A minibinder against YceD

The target is YceD, the large ribosomal RNA subunit accumulation protein, from Echinimonadaceae. The sequence used may represent a single domain.

Target sequence: MSLDPVRSAQKQQSFDGVIPHSALSRLAEMALPEGRVEVTLACDRDEQNLAVLRAQIRTQLQLECQRCNHPFIEDIELDVTFSPVRDDEAAEQLPAGYEPVMLSDADDVNIHQLIEDEVLLAVPFAPMHDEASCEQSSHMSWGEIDEAAEEKPNPFAVLSKLKNSEE

Starting binder, 68 residues: DRYRIYRLFKRLFKKLKKNAKSKKISEEQMEKVIKAFEEIAKEMKKDDDKDDDDAFIRFFRIIKRILQ

Predicted complex (target, then binder):
């Protein structure tokens, strides 16, 4: 799904859309059956005449609680203001709170890719339940003391053998 | 494309630095994260194309494992 943000801002266009989790391959590990991302884009020009895309993004992700290792559903709700740019200099001149988006050679932006990026960045590094739900499910009974499931070696982590260039 | 992925890494590092200031990330953990990024960056220089999204996801997963 591609959008010409400068033209859309000039026409003050608004878009409502739904992206199924199945269309967002980088979210596959956190996807829910029939899960979806709800998106509202309001394209406009701001008071400095910059084109902006004001995005409201809502979805639910299945995450694993770091404390008890049980799956839970996390609600993600984001408000992001994007502004299209053609080069690094323009990106650096944007006001605080604006996320630069590089225009393609065809002056458009990939909406699915942009939304997927924002959802990924919103995932907490250490996801956890509400404290009440987590602690009670883990420690209800005196006789059930252990077991954090011991993790096996992750073969994917072993594959990061390629050495980098220096910093 | 490449700029987008650069922005993603930059924003991810800002999030990591914020967690380090609040001491949710130890200095040892942060060192491991930086070394993992150096390896990923080397792969990205070698392959300048379609694998950038894959590189970001691999780095994202490595971070989560280090911080657990």
């Amino acid at each position: 799904m591609s959008l010409d943000p400068v033209r859309s801002a000039q026409k003050q266009q608004s878009f409502d859309g739904v992206i199924p989790h199945s269309a967002l391959s980088r979210l596959a590990e956190m996807a829910l059956p029939e899960g979806r991302v709800e998106v509202t884009l309001a394209c406009d020009r701001d008071e400095q005449n910059l084109a902006v895309l004001r995005a409201q993004i809502r979805t639910q992700l299945q995450l694993e609680c770091q404390r008890c290792n049980h799956p839970f559903i996390e609600d993600i709700e984001l408000d992001v203001t994007f502004s299209p740019v053609r080069d690094d200099e323009a990106a650096e001149q944007l006001p605080a709170g604006y996320e630069p988006v590089m225009l393609s050679d065809a002056d458009d932006v990939n909406i699915h890719q942009l939304i997927e990026d924002e959802v990924l960045l919103a995932v907490p590094f250490a996801p956890m339940h509400d404290e009440a739900s987590c602690e009670q499910s883990s420690h209800m009974s005196w006789g059930e003391i252990d077991e954090a499931a011991e993790e096996k070696p992750n073969p994917f982590a072993v594959l990061s053998k390629l050495k980098n260039s220096e910093e | 494309d490449r700029y987008r992925i650069y922005r993603l890494f930059k924003r991810l590092f800002k999030k990591l630095k914020k967690n380090a200031k609040s001491k949710k990330i130890s200095e040892e953990q942060m060192e491991k994260v930086i070394k993992a990024f150096e390896e990923i960056a080397k792969e990205m220089k070698k392959d300048d194309d379609k694998d950038d999204d894959d590189a970001f996801i691999r780095f994202f997963r490595i971070i989560k494992r280090i911080l657990q």

The site on YceD combines a nonpolar stretch (Leu120, Leu121, Val123, Phe125) with acidic residues such as Glu99, Asp117 and Glu118, and a loop bearing Arg26 and Glu29. The binder meets it with helices 1 and 3. All structures and outcomes here are computed predictions, untested by experiment. Each round mutates the working design, meaning the best binder so far, and is compared with it.

1. The first round makes Glu39→Asn + Phe56→Trp. Glu39, in helix 2, has no lasting target contact, while Phe56, in helix 3, grazes target Arg26, Leu120 and Leu121. For binding, the pair is predicted to be strongly detrimental. Tryptophan only grazes the same residues, the binder shifts, and its Ile57 leaves target Leu120. The larger ring may fit poorly, although its effect is not isolated.

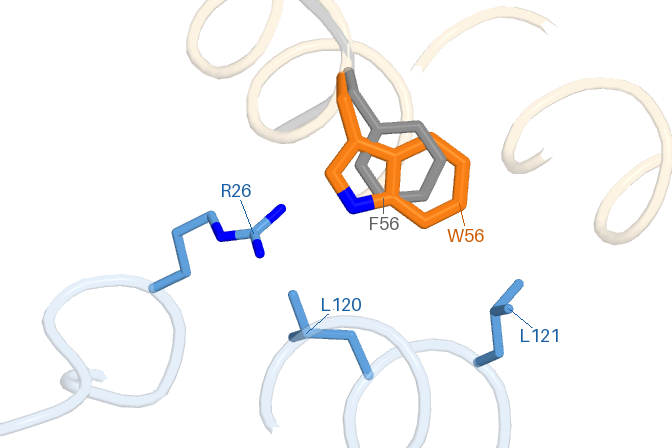
Phe56→Trp, with the old side chain in gray, the new in orange, and target Arg26, Leu120 and Leu121 in blue. Each close-up shows one of several predicted models, with close polar atoms joined by dashes; the text counts only contacts that most of the models share.

2. Arg4→Thr replaces a helix 1 residue that forms a salt bridge with target Asp117 and hydrogen-bonds to and lies against target Gln113, near the like charge of target Arg26. The mutation greatly weakens the modelled association. Threonine merely brushes target Met102, the binder moves, and its Asp53 loses a salt bridge to target Arg26. Arginine's reach and charge probably outweigh any repulsion it suffers.

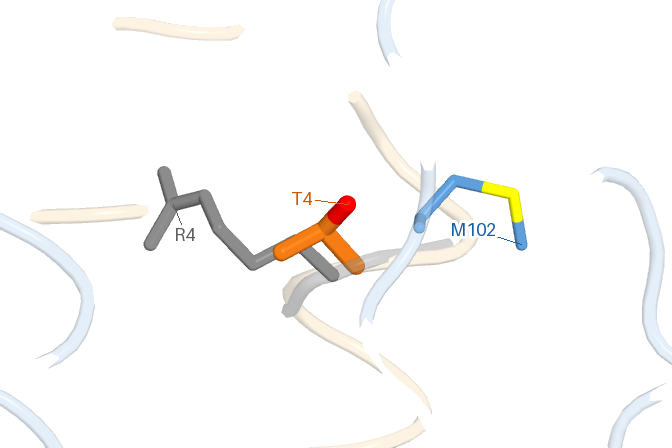
Arg4→Thr beside target Met102.

3. Next comes Leu8→Phe + Glu38→Lys + Arg61→Pro. Leu8 in helix 1 rests on target Asp117 and Leu121, Glu38 in helix 2 has no steady partner, and Arg61 in helix 3 pairs with target Glu29. The prediction is weaker binding than the working design's. Phenylalanine adds target Leu120 and binder Lys64 takes over the bridge to Glu29, but binder Ile57 and Phe60 lose their packing as the pose changes. Proline may distort helix 3, though the larger ring could also displace it.

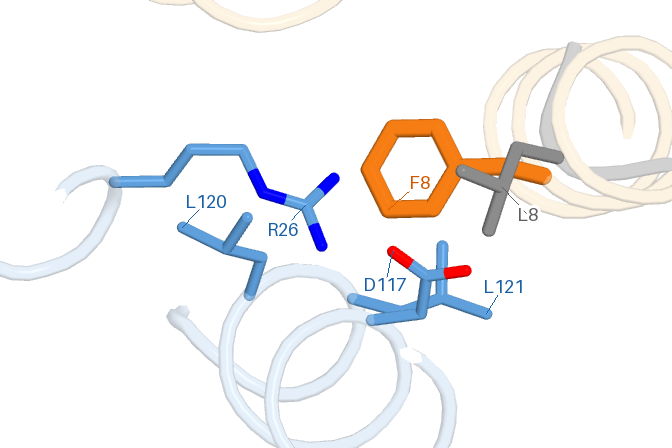
Leu8→Phe among target Arg26, Asp117, Leu120 and Leu121.

4. Arg4→Thr + Glu38→Lys + Glu39→Asp replaces the partner of target Gln113 and Asp117, along with two helix 2 residues outside the interface. The computed effect on binding is highly unfavorable. Threonine scarcely reaches Gln113, and in the altered pose binder Arg7 trades target Glu99 for Asp88. Since Arg4→Thr is very costly alone, it probably suffices to explain this result.

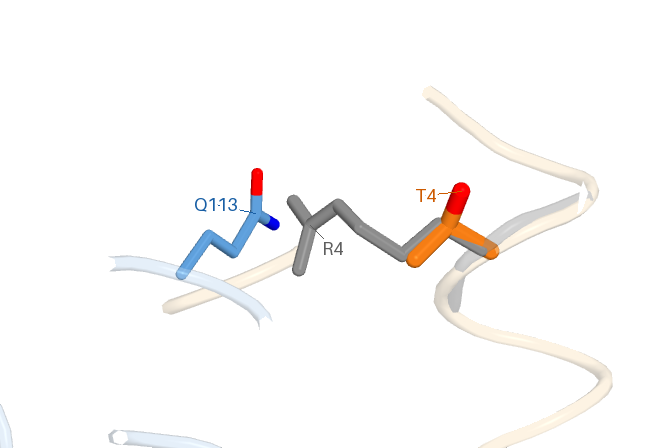
Arg4→Thr beside target Gln113.

5. Lys35→Ser + Ile63→Arg changes a helix 2 residue with no stable contact and a helix 3 residue lying against target Phe125. The binder is predicted to hold the target less tightly. Arginine still touches Phe125 and hydrogen-bonds to its backbone, but the binder shifts and its Ile57 loses target Leu120. The new bond may not repay the cost of placing a charge beside nonpolar surface, though the serine could also contribute.

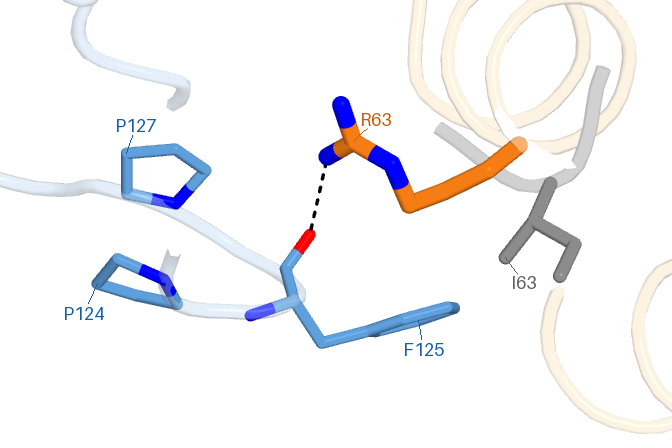
Ile63→Arg with target Pro124, Phe125 and Pro127.

6. Phe60→Glu alters a helix 3 residue that sits against target Val123. In the model, this form performs far worse than the working design. No reliable placement of the binder emerges, so new contacts cannot be described. A carboxylate is costly to strip of water and probably makes a poor substitute for a ring covering a nonpolar patch.

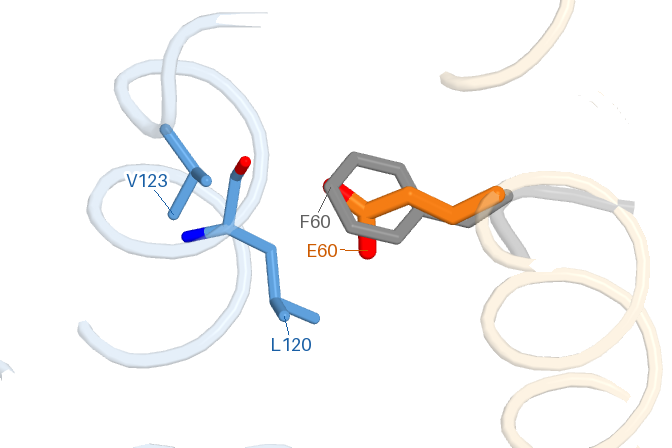
Phe60→Glu, overlaid on the earlier pose, with target Leu120 and Val123.

7. Tyr3→Phe + Leu67→Ile touches both ends of the binder. Tyr3 in helix 1 contacts target Asp88 and Met102, while Leu67 in helix 3 meets target Phe125 and makes a backbone hydrogen bond to target Gln66. The pair is predicted to benefit binding and enters the working design. Isoleucine keeps leucine's contacts, and in an adjusted pose phenylalanine settles against target Ala91, Pro100 and Met102. Losing the hydroxyl plausibly suits these nonpolar neighbors, but neither mutation is tested alone.

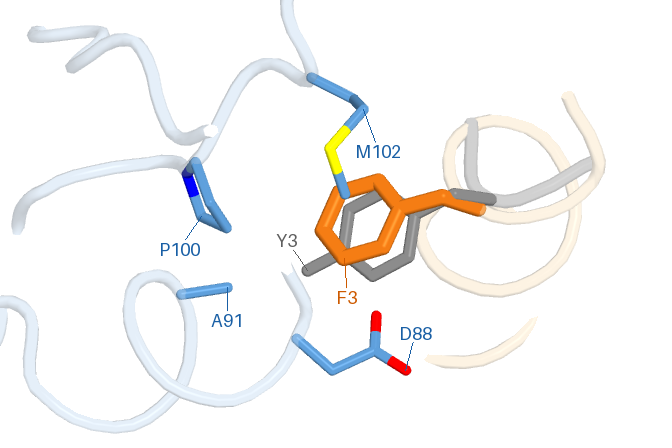
Tyr3→Phe with target Asp88, Ala91, Pro100 and Met102.

8. Phe3→Val + Arg7→Met + Ile63→Val follows. Phe3 has the contacts just described, Arg7 in helix 1 bridges to target Glu99 and leans on target Pro100, and Ile63 meets target Phe125. The computed association becomes much weaker. In a shifted pose, binder Val3 touches target Asp88 and Met102, binder Met7 touches target Pro100 and Met102, and binder Val63 retains Phe125. Smaller nonpolar side chains and a missing salt bridge may share the blame.

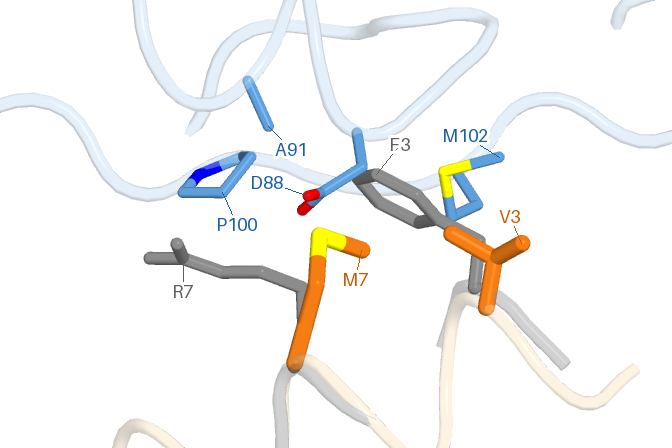
Arg7→Met + Phe3→Val with target Asp88, Ala91, Pro100 and Met102.

9. Asp51→Glu lengthens a helix 3 side chain that has no persistent target contact. Predicted binding improves, and the mutation is carried forward. Glutamate finds no partner either, and a contact between binder Ile25 and target Phe125 lapses, so the interface does not explain the gain. Glutamate's greater preference for helices is one possible cause.

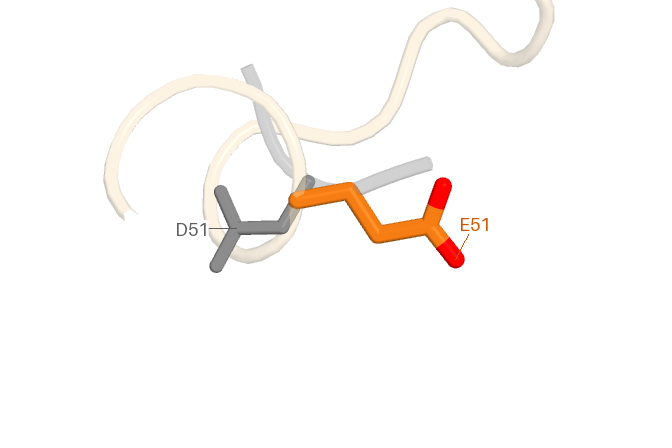
Asp51→Glu, with no target residue near enough to draw.

10. Arg4→Leu + Leu8→Tyr + Asn19→Lys runs along helix 1. On the target, the arginine engages Gln113 and Asp117, the leucine Asp117 and Leu121, and the asparagine Phe125. The expected effect on binding is severely unfavorable. The complex has no trustworthy geometry. Removing binder Arg4 is a likely cause, given round 2, but the other mutations may add to it.

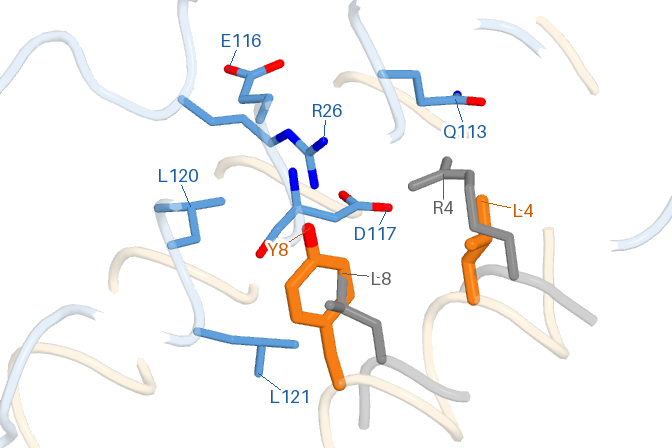
Leu8→Tyr + Arg4→Leu, overlaid on the earlier pose, near target Gln113, Asp117, Leu120 and Leu121.

11. Arg4→Tyr + Gln68→Thr replaces the arginine paired with target Asp117 and the terminal glutamine, which skims target Gln66. The modelled binder holds on far less tightly. Tyrosine hydrogen-bonds to target Gln113 and Asp117 but offers no salt bridge, and threonine has no steady contact. Binder Arg7 also leaves target Glu99 and Pro100 for Asp88 and Glu92. Neutral hydrogen bonds seem not to replace the charge at position 4, although the terminal change clouds the comparison.

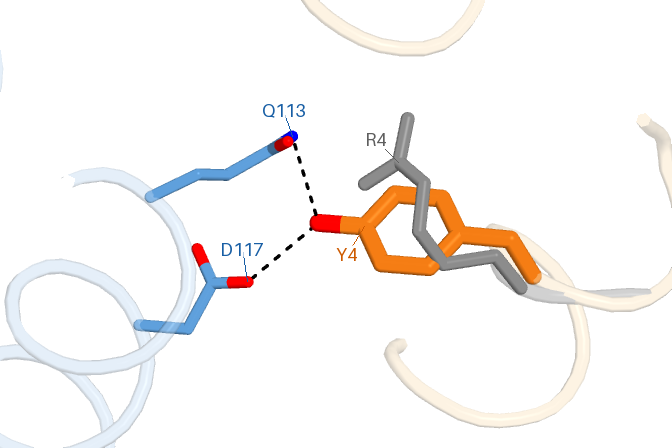
Arg4→Tyr with target Gln113 and Asp117.

12. Ile57→Met + Lys64→Ala + Gln68→Asn revises helix 3 and the tail. Ile57 now touches only target Arg26, Lys64 has no regular partner, and Gln68 skims target Gln66. This form is predicted to outperform the working design, and replaces it. Methionine reaches target Leu120 as well as Arg26, while asparagine lies against Gln66 and hydrogen-bonds to it. Binder Ile25 also regains target Phe125. The flexible nonpolar chain and the shorter amide may both fit better, but their contributions cannot be separated.

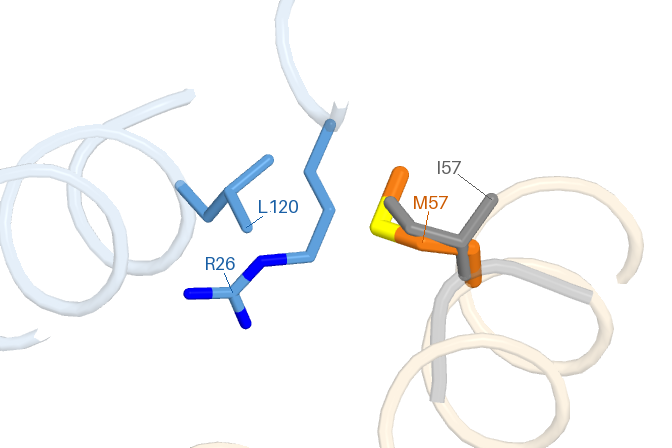
Ile57→Met with target Arg26 and Leu120.

13. Arg7→Trp + Leu16→Phe + Asn19→Ile returns to helix 1, where the arginine engages target Glu99 and Pro100 and the other two residues touch target Phe125. The set is computed to be detrimental to binding. Tryptophan keeps Pro100 but exchanges the Glu99 salt bridge for a hydrogen bond. Isoleucine retains Phe125, whereas the new phenylalanine hardly reaches it. Lost charge pairing and looser packing are both plausible causes.

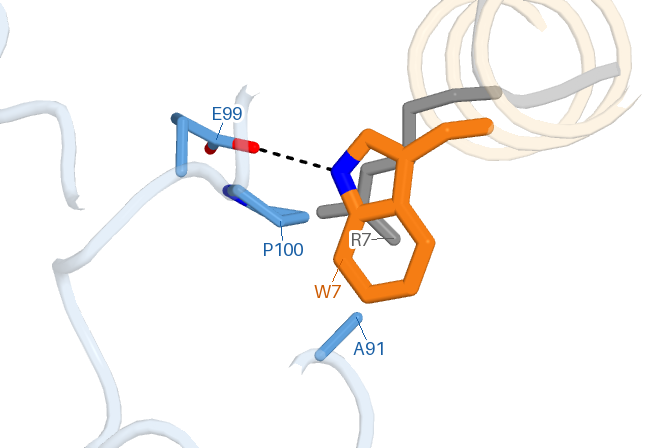
Arg7→Trp with target Ala91, Glu99 and Pro100.

14. Asp53→Leu changes a helix 3 residue that lies against target Arg26 and forms a salt bridge with it. The mutation sharply weakens the predicted association. Leucine still touches Arg26 but cannot pair with its charge, and binder Met57 loses contact with it. This single mutation suggests that packing alone is insufficient here.

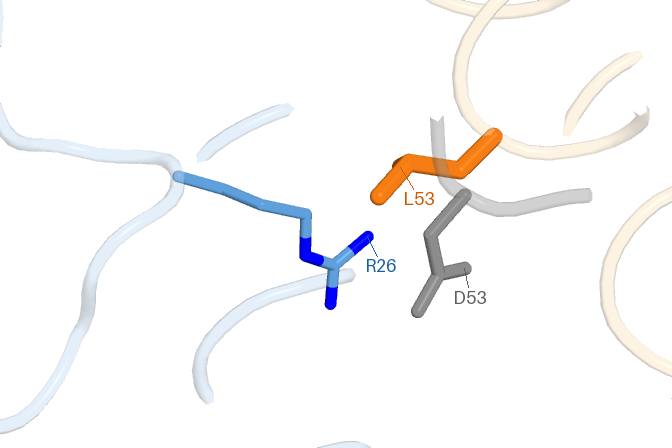
Asp53→Leu beside target Arg26.

15. Phe56→Tyr + Met57→Trp enlarges adjacent helix 3 residues, the first grazing target Leu120 and the second contacting target Arg26 and Leu120. Predicted binding falls far below that of the working design. Tyrosine hydrogen-bonds to the Leu120 backbone, and tryptophan exchanges target Arg26 for Met30. The binder shifts, and its Phe3 loses target Ala91 and Pro100. As in round 1, added bulk may gain little locally while disturbing the wider fit.

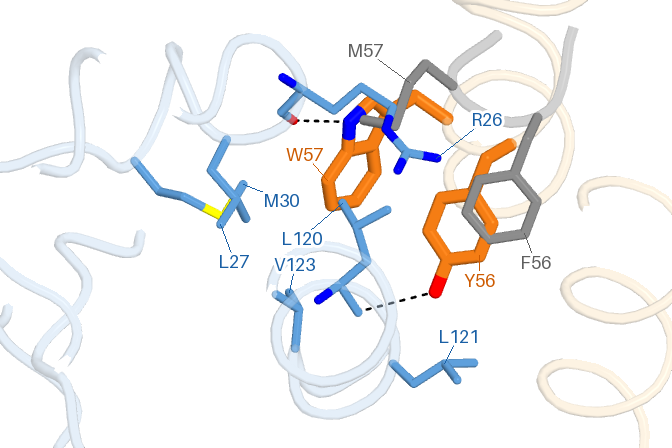
Met57→Trp + Phe56→Tyr near target Arg26, Met30 and Leu120.

16. Asp53→Trp + Ile67→Thr + Asn68→Gln replaces the partners of target Arg26, Phe125 and Gln66, respectively. This form is expected to perform far worse than the working design. Tryptophan lies against Arg26 without a salt bridge, the other two side chains only brush their partners, and the pose changes. The missing charge echoes round 14, and a looser tail may compound it.

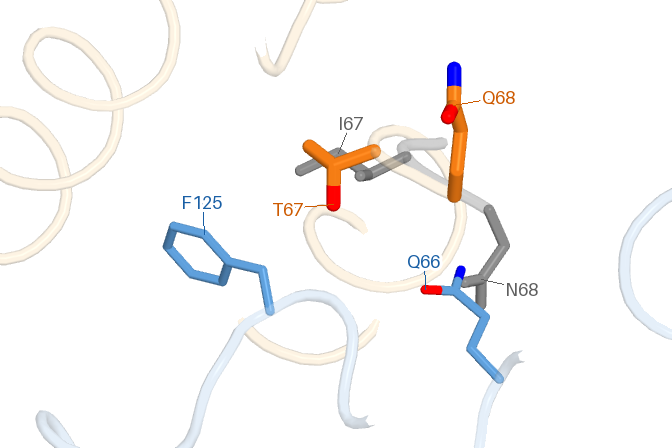
Asn68→Gln + Ile67→Thr with target Gln66 and Phe125.

The best design is the one from round 12, carrying Tyr3→Phe + Asp51→Glu + Ile57→Met + Lys64→Ala + Leu67→Ile + Gln68→Asn. It is predicted to bind far better than the starting binder, and its interface is modelled with confidence.

Final sequence: DRFRIYRLFKRLFKKLKKNAKSKKISEEQMEKVIKAFEEIAKEMKKDDDKEDDDAFMRFFRIIARIIN

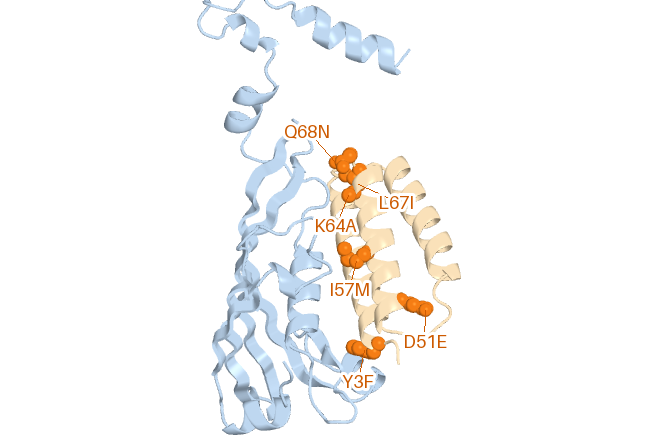
The final complex, with the target in pale blue, the binder in pale orange, and side chains that differ from the start as orange spheres.

Against YceD, the predictions favor a close nonpolar fit supported by complementary charges. Single mutations make the clearest case for three binder positions: arginine at 4 for target Asp117 and Gln113, aspartate at 53 for target Arg26, and a nonpolar residue such as phenylalanine at 60 for target Leu120 and Val123. Combined mutations also support arginine at 7 for target Glu99, phenylalanine at 3 for target Ala91, Pro100 and Met102, methionine at 57 for target Leu120, and asparagine at 68 for target Gln66. Glutamate is preferred to aspartate at 51, despite making no contact.

Binder Leu12, Leu16, Ile25, Ile63 and Ile67 give target Phe125 a nonpolar surround. Binder Arg11 pairs with target Glu99 and Glu118, and binder Lys15 hydrogen-bonds to the target backbone, though neither is varied. The predictions disfavor neutral replacements for the salt bridges and charges on the nonpolar patch. Less certainly, they also disfavor proline within helix 3 and bulkier rings at binder positions 8, 56 and 57.